# Nanobody substitutions against ribonuclease P protein component 4

The target was ribonuclease P protein component 4 from Methanobacteriaceae.

Target sequence: MINIALERMEILFQRAEEEFALHPQRSHRYVEMSRKIATKYNLKMPSSWRGRFCRNCHSFLKPGANCQVRLKDSMVNIKCMECGEIMRKPYIKEKKAKRRNKIESRTFQKGTDA

Starting nanobody, numbered sequentially along the chain: DVQLVESGGGLVQPGGSLRLSCAASGDISSFFNVGWYRQAPGKQRELVATILSWGVPLYADSVKGRFTISRDNAKNTVYLQMNSLRPEDTAVYYCNAFYDGGGPDDEFYWGQGTLVTVSS

Computed backbone of the complex, before any changes:
């Protein structure tokens, strides 16, 4: 059941991308359908699609059409042009060491930025 | 667990070209982005380029127009084509991948690096 639900959400996002050019409202509906599946089964949205919909208005986002994607301050900024929401995603996580009497940190391969 | 292996580094003359490869042990389409950082001796690590899971490439200003990032999902590999190389491009180049786990479950993966030297 859970694997089927995840697969259905993936299919909905693929459909959203395919239909956006001619039928953007269908694309937005597919996002809402995927959100309902995620809520029903207490699932996270697919990681690869967590930048392709607005977290505020839930529109499907297509770069160059209804969103702007840019790099800023070690973040990927995705601006939704439908509602103005800005989603920020890291493309690297880096901890700045404090200037103190100890310089101990975790290895970079396992680092998580708070 | 995902492993990233870089290859394609070497010595090249100014104006030359190199193509770096980053091969992943897992499915690269599941990452939010896969890309490249570089660190020159005595300098901080800096972003070079990254490509999002849906194919959008993003570049640092210093490499726009000279470098091209691409990916091949079937081979689980991300490529960095570096053209018109300059001595200031000399650095160790690291592949990096970000898995967007929704905040607390975010994961970052790093390769071991490949050296690029641009020198006469």
């Amino acid at each position: 059941m859970i694997n089927i639900a995840l697969e259905r959400m993936e299919i909905l996002f693929q459909r959203a991308e395919e239909e956006f050019a001619l039928h953007p409202q269908r694309s937005h509906r597919y996002v809402e359908m995927s959100r309902k599946i995620a809520t029903k089964y207490n699932l996270k949205m697919p990681s690869s699609w967590r930048g392709r919909f607005c977290r505020n208005c839930h529109s499907f986002l297509k770069p160059g059409a209804n969103c702007q994607v840019r790099l800023k301050d070690s973040m990927v900024n995705i601006k939704c042009m439908e509602c103005g929401e800005i989603m920020r995603k890291p493309y690297i996580k880096e901890k700045k060491a404090k200037r103190r009497n100890k310089i101990e940190s975790r290895t970079f391969q396992k680092g998580t930025d708070a | 667990d995902v492993q990233l292996v870089e290859s394609g580094g070497g010595l090249v003359q100014p104006g030359g070209s190199l193509r770096l490869s980053c091969a992943a042990s897992g499915d690269i389409s599941s990452f939010f982005n896969v890309g490249w950082y570089r660190q020159a001796p005595g300098k901080q690590r800096e972003l070079v380029a990254t490509i999002l899971s849906w194919g959008v490439p993003l570049y640092a200003d210093s490499v726009k127009g000279r470098f091209t990032i691409s990916r091949d999902n079937a081979k689980n590999t991300v490529y960095l084509q570096m053209n018109s190389l300059r001595p200031e491009d000399t650095a160790v180049y690291y592949c990096n991948a970000f898995y967007d786990g929704g905040g607390p479950d975010d994961e970052f993966y790093w390769g071991q690096g490949t050296l690029v030297t641009v020198s006469s």

All structures and binding effects described here were predicted by computation, and none was measured.

## CDR3 and the edge of CDR2

The first variant carried G102W in the binder's CDR3, where the glycine had only grazed target R50. It was expected to be a weaker binder than the starting design, which remained the template (the best design so far). The tryptophan packed against target K44 and R50, so added contact alone did not help. Its bulk may have been awkward in this loop.

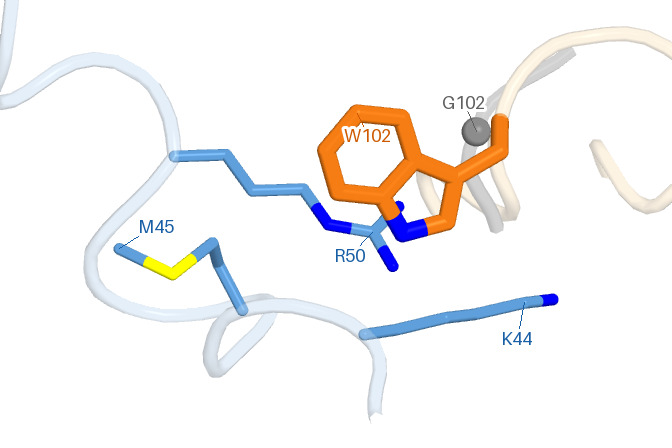
G102W near target K44, M45 and R50, with the old side chain in gray, the new one in orange and target residues in blue. In every panel, a dashed line is a polar contact in that particular model; the text counts only contacts that most of the models share.

Y59H changed a CDR2 tyrosine that brushed target L71. Predicted binding stayed about the same, and the substitution was not kept. The histidine made similarly faint contact. The pose shifted, costing binder D100 its salt bridge with target R50 and binder W110 its packing on target I92, which suggested that both contacts were dispensable.

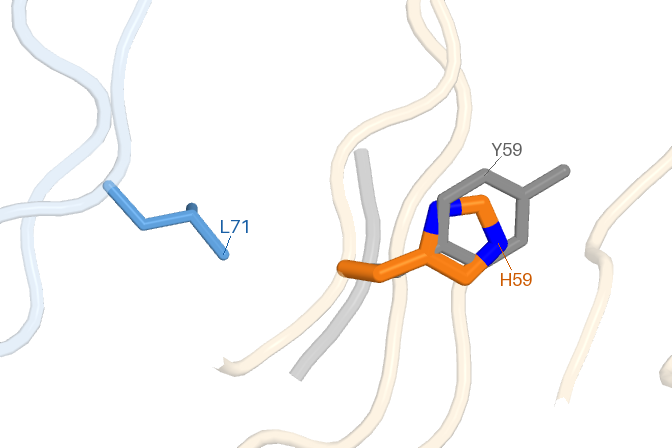
Y59H beside target L71.

F108Y added a hydroxyl to a CDR3 ring that lay against target P90, I92 and K93. The variant was expected to bind about as well as the template, which stood. In a shifted pose, the tyrosine retained packing only on K93, so the exact placement of this ring seemed flexible at this stage.

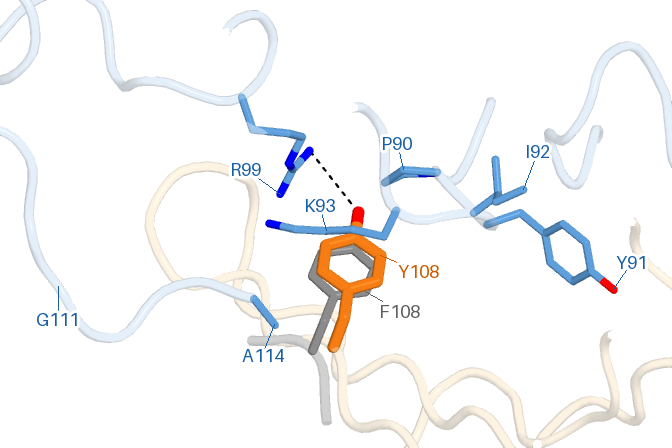
F108Y with target P90, Y91, I92, K93 and other nearby residues.

Y99N removed a CDR3 ring that rested on target S47. Again the prediction showed no clear change, and the template stayed. The asparagine had no steady target contact, and hydrogen bonds from binder S53 to the target S48 backbone and from the binder D100 backbone to target S47 disappeared. The contacts did not explain why these losses cost so little.

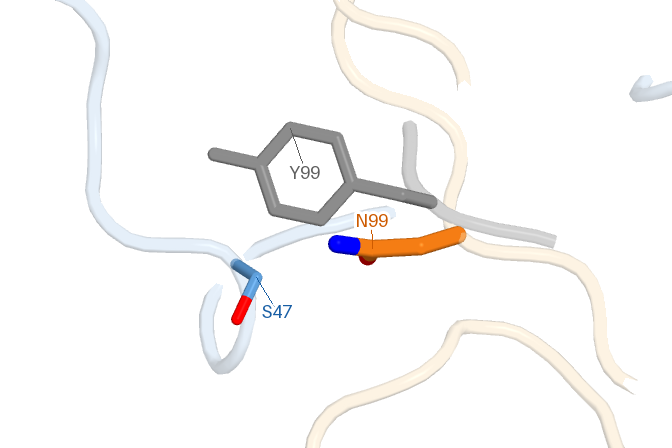
Y99N beside target S47.

## CDR1 and CDR3

S30K/N33S/G103D combined substitutions in two loops. The backbone of binder S30 had hydrogen-bonded to target S47, while N33 had lightly touched target P90 and Y91, and G103 target K93. This variant was expected to be a stronger binder and became the template.

In the new pose, K30 grazed target S47 and S48, S33 had no steady contact, and D103 just reached target K95. Binder F32 took over the backbone hydrogen bond to S47 and left target V76. An added carboxylate might have suited this lysine-rich stretch of the target, but no substitution could be credited individually.

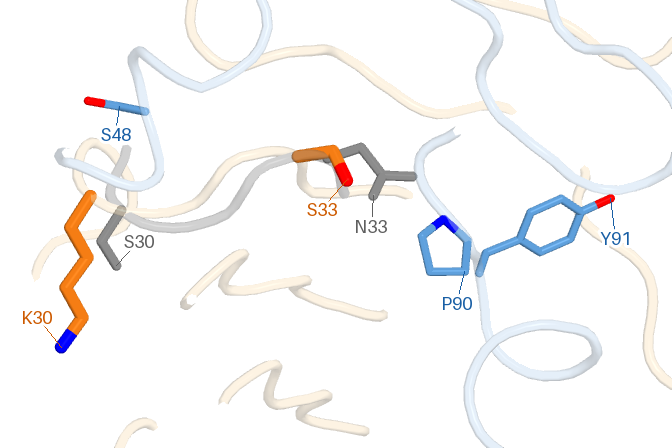
S30K and N33S with target S48, P90 and Y91.

F108E put a carboxylate in place of the binder ring, which now packed on target Y91. It was expected to be neither a stronger nor a weaker binder and was not carried forward. The glutamate packed on target K93 and hydrogen-bonded to its backbone. As the pose moved, binder F32 and S33 engaged Y91, perhaps offsetting losses that included the F32 hydrogen bond to target S47.

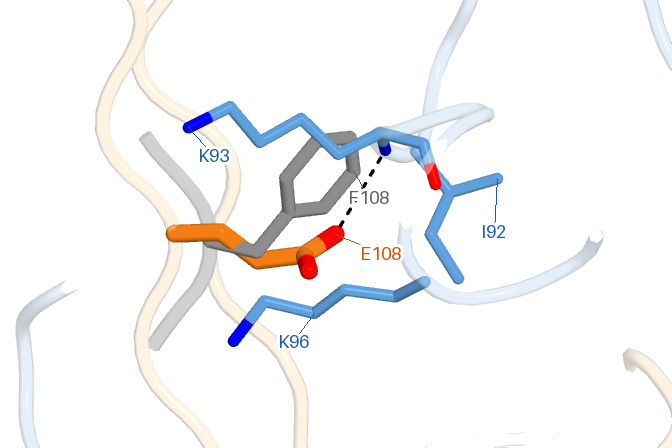
F108E near target I92, K93 and K96, with the old binder laid onto the new pose.

Next came F31N/D100I/G102Q. Binder F31 had skimmed target S47 and S48, and G102 target K44 and R50. D100 had formed backbone hydrogen bonds to target S47 and R50, packed on R50 and made a salt bridge with target K89. A weaker binder was expected, so the template was retained.

The pose shifted. N31 hydrogen-bonded to S47 and packed on S47 and S48, but I100 and Q102 made only glancing contact with R50. Losing the aspartate's interactions was a plausible cause, although this variant did not isolate it.

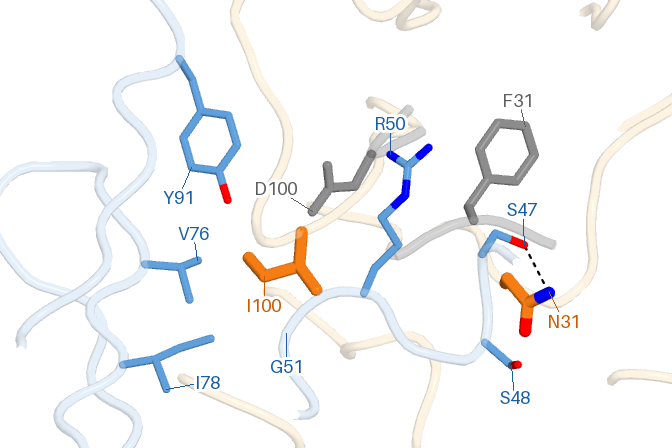
D100I and F31N with target S47, S48, R50 and nearby residues, the old binder laid onto the new pose.

F31Y/G101A/F108A altered the binder's light contacts from F31 to target S47 and S48 and from G101 to target K44 and R50, along with the F108 packing on target Y91. The result was expected to be a much weaker binder and was set aside.

In a changed pose, Y31 hydrogen-bonded to target E10 and the A101 backbone to S47, while A108 had no steady contact. Binder F32 lost its hold on target S47 and K89, and binder S53 its bond to the S48 backbone. The new contacts apparently could not compensate, but the blame could not be divided.

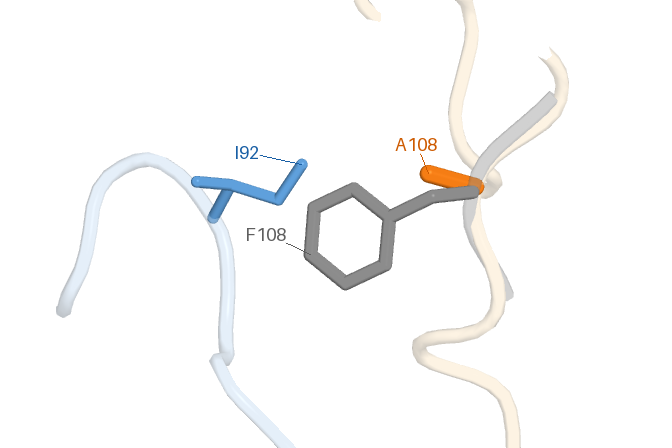
F108A near target I92, with the old binder laid onto the new pose.

## CDR2 and the middle of CDR3

P57R replaced a CDR2 proline that had no steady contact with the target. The variant was expected to be a stronger binder, and it became the template, carrying S30K/N33S/G103D with it. The pose shifted, yet the arginine made no steady contact either. Removing proline's backbone constraint may have let the neighboring loop residues settle differently, though the contacts offered no direct explanation.

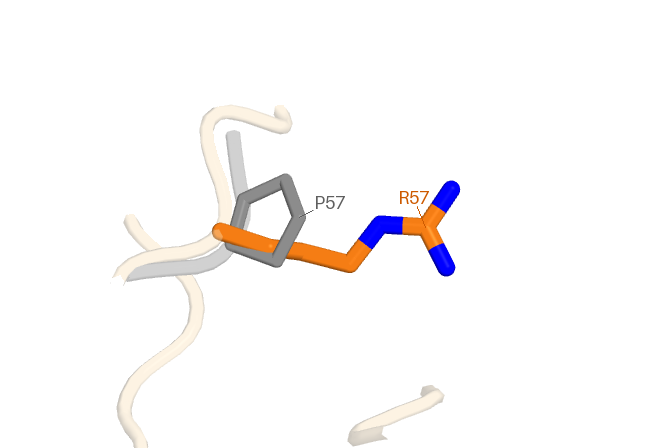
P57R, with the old binder laid onto the new pose and no target residue close enough to be drawn.

G102N returned to the binder glycine that grazed target R50. Expected binding was essentially unchanged, and glycine was kept. The asparagine packed on R50. Taken with the tryptophan result, this suggested room for a small polar side chain but little reward for extra contact here.

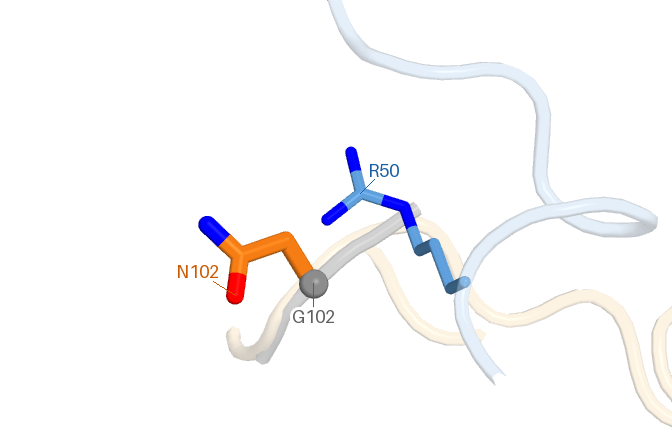
G102N beside target R50.

D100N swapped the binder's carboxylate for an amide of similar size. The aspartate had packed on target R50 and K89, formed a salt bridge with K89 and hydrogen-bonded through its backbone to target S47 and R50. The variant was expected to be a far weaker binder and was dropped.

The asparagine preserved the packing and backbone bonds, but an ordinary hydrogen bond replaced the salt bridge. Binder F32 also lost its bond to S47, while binder G101 gained one to R50. With shape so well conserved, the missing negative charge was the likeliest cause.

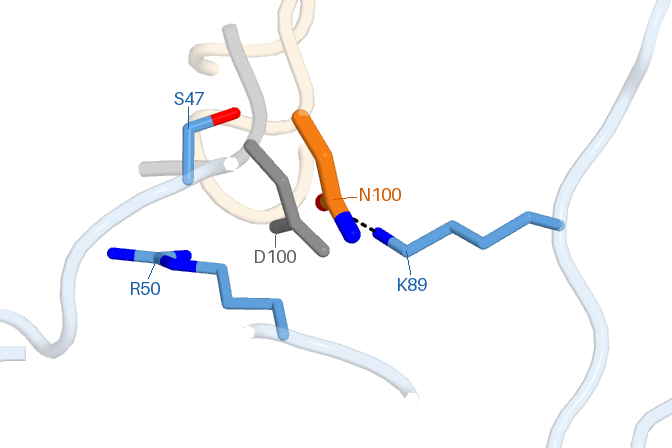
D100N among target S47, R50 and K89.

Y99R/G101Q/D105S changed binder Y99, which packed on target S47, and the residues that met target K44: G101 through a backbone hydrogen bond and D105 through a salt bridge. The prediction put it level with the template, which was left in place. R99 and S105 barely reached their partners, while Q101 kept the backbone bond and added packing on K44. Either this salt bridge mattered less than the one to target K89, or the other substitutions made up for it.

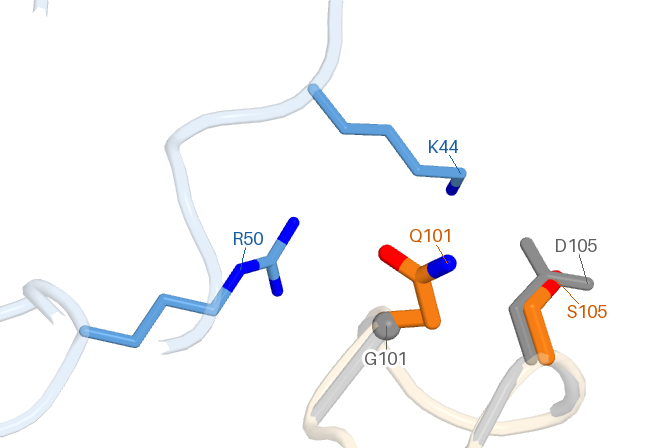
G101Q and D105S with target K44 and R50.

## The target's strands and the loop around P90

T50I changed a CDR2 threonine in faint contact with target V76. A much weaker binder was expected, and the threonine stayed. The isoleucine only brushed target L71, V76 and Y91. Binder L52 lost its packing on V76, and binder F32 its contacts with target S47 and G51. Although the nearby surface was hydrophobic, the larger side chain may have displaced residues that already fitted it.

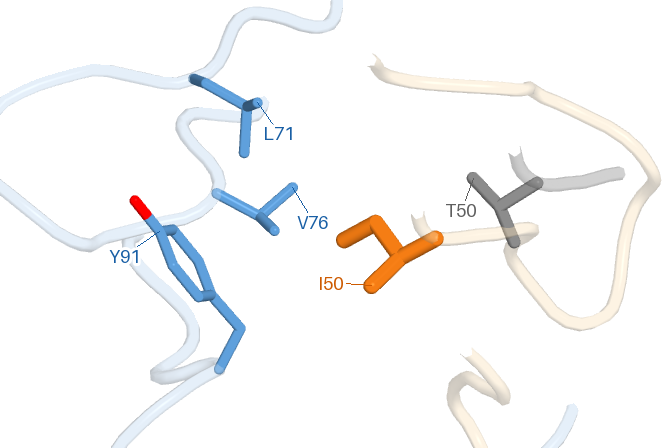
T50I near target L71, V76 and Y91.

In L58A/F98L/G102N, the original binder leucine had covered target V69, R70, L71 and V76, F98 had packed on target P90, and G102 had grazed target R50. The combination was expected to be a weaker binder and was not adopted.

The pose moved, with A58 packing only on L71, L98 still on P90, and N102 skimming target K89 and Y91. Binder L52 also left V76. Since G102N alone had been neutral, reduced hydrophobic coverage of the strands was a reasonable suspect, though F98L could have contributed.

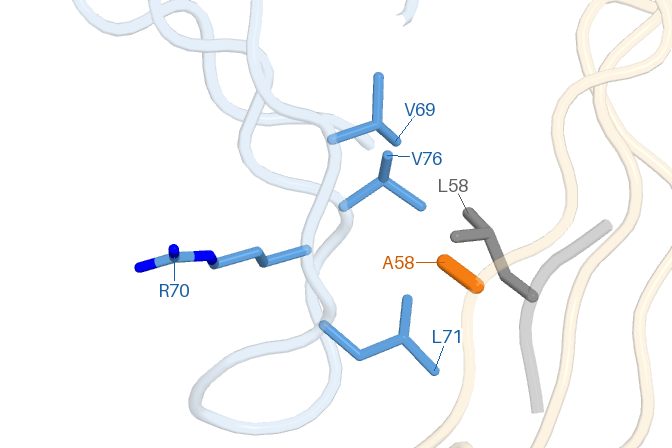
L58A against target V69, R70, L71 and V76.

## Around target R50 and P90

D100G removed the binder side chain that packed on target R50 and K89 and paired with the lysine's charge. This variant was expected to bind far more weakly, so the aspartate remained. Glycine kept the backbone hydrogen bonds to target S47 and R50 but lost the packing and salt bridge. As with asparagine, the backbone bonds seemed insufficient without the carboxylate.

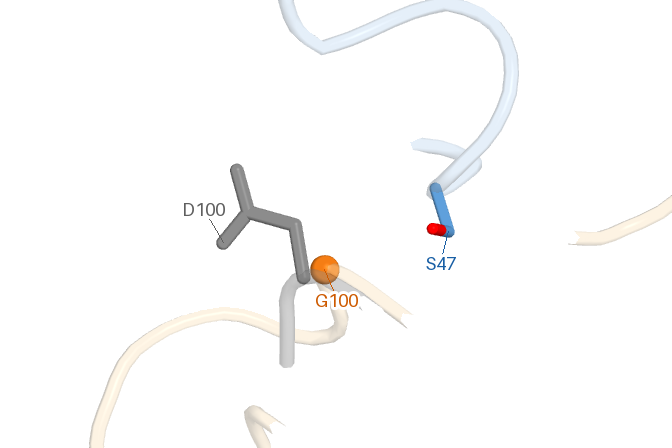
D100G near target S47, with the old binder laid onto the new pose.

W54M/G101V/F108L replaced binder W54, which lay against target G51, R52 and I78; G101, whose backbone bonded to target K44; and F108, which packed on target P90 and T107. It was expected to be a much weaker binder than the template, which was kept.

In the shifted pose, M54 held G51 and R52 but traded I78 for target P63. V101 lost the backbone bond, and L108 moved to target I92. The flexible methionine may have filled the site less well than a broad indole, but the effects were not separated.

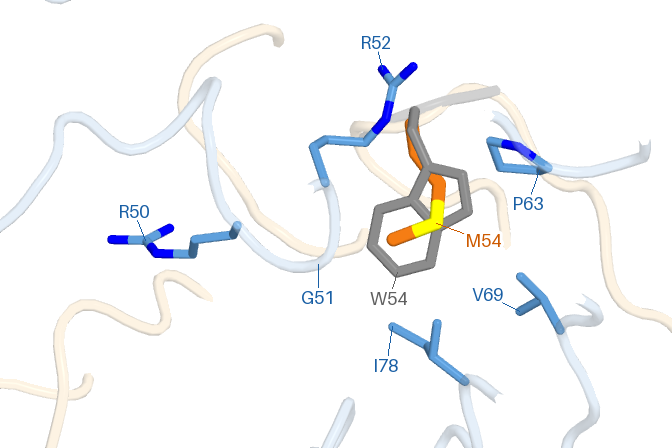
W54M with target G51, R52, P63, I78 and nearby residues, the old binder laid onto the new pose.

F98P put proline in place of the binder ring that packed on target P90. The prediction was for a far weaker binder, and the substitution was rejected. P98 hardly touched target P90 and I92, and the pose shifted, with binder F32 losing target S47 and G51 and binder Y99 losing S47. Besides removing the ring, proline probably distorted the base of CDR3.

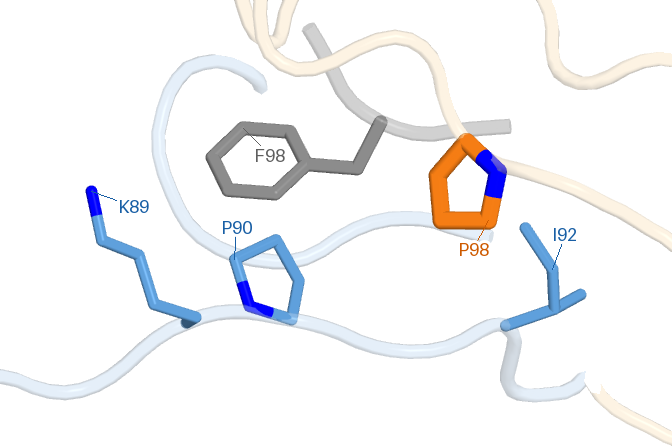
F98P near target K89, P90 and I92.

F108Y was tried again, now with the binder phenylalanine packing on target P90 and T107. This time the variant was expected to be a weaker binder, leaving the template unchanged. The tyrosine packed on target I92 instead as the pose shifted. Its earlier neutrality suggested that tolerance for the hydroxyl depended on the ring's surroundings, which had changed between templates.

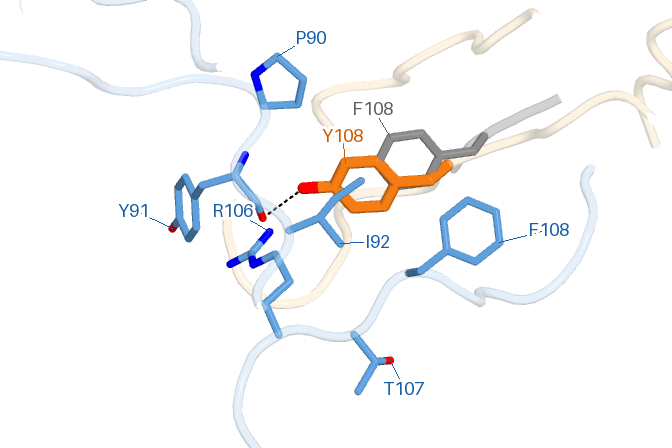
Binder F108Y with target P90, Y91, I92, R106, T107 and the target's own F108.

## What the predictions favor

The best design carried S30K/N33S/G103D and P57R. It was expected to be a much stronger binder than the starting nanobody, with moderate confidence in the modelled interface.

Final sequence: DVQLVESGGGLVQPGGSLRLSCAASGDISKFFSVGWYRQAPGKQRELVATILSWGVRLYADSVKGRFTISRDNAKNTVYLQMNSLRPEDTAVYYCNAFYDGGDPDDEFYWGQGTLVTVSS

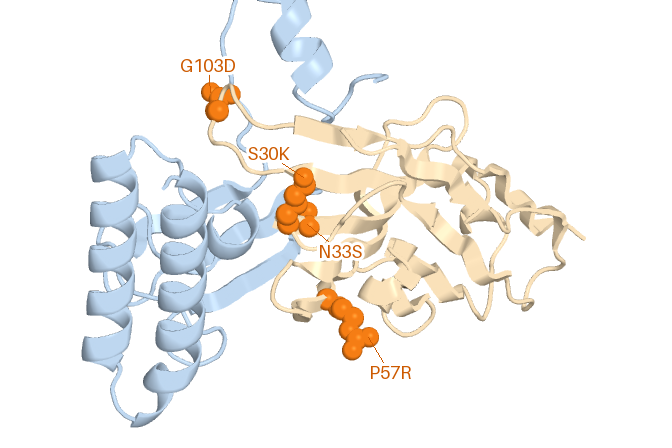
The final complex, with the target in pale blue, the binder in pale orange and side chains that differ from the start as orange spheres.

The predictions most clearly favored a negative charge at binder position 100, with aspartate pairing with target K89 and packing on R50. Around it, the backbones of binder F32, D100 and G101 hydrogen-bonded to the target's S47, R50 and K44 region.

They also favored keeping the hydrophobic contacts: binder L52 and L58 on the strands bearing target V69, L71 and V76, binder W54 against target G51, R52 and I78, and binder F98 and F108 on target P90. Support for W54 and L58 came from combined substitutions, and L52 was never varied. Arginine was preferred to proline at binder position 57, despite making no steady contact, while positions 59 and 99 tolerated the changes tried.

The binder changes to avoid were loss of charge at 100, isoleucine at 50, proline at 98, tryptophan at 102 and, in the final pose, tyrosine at 108.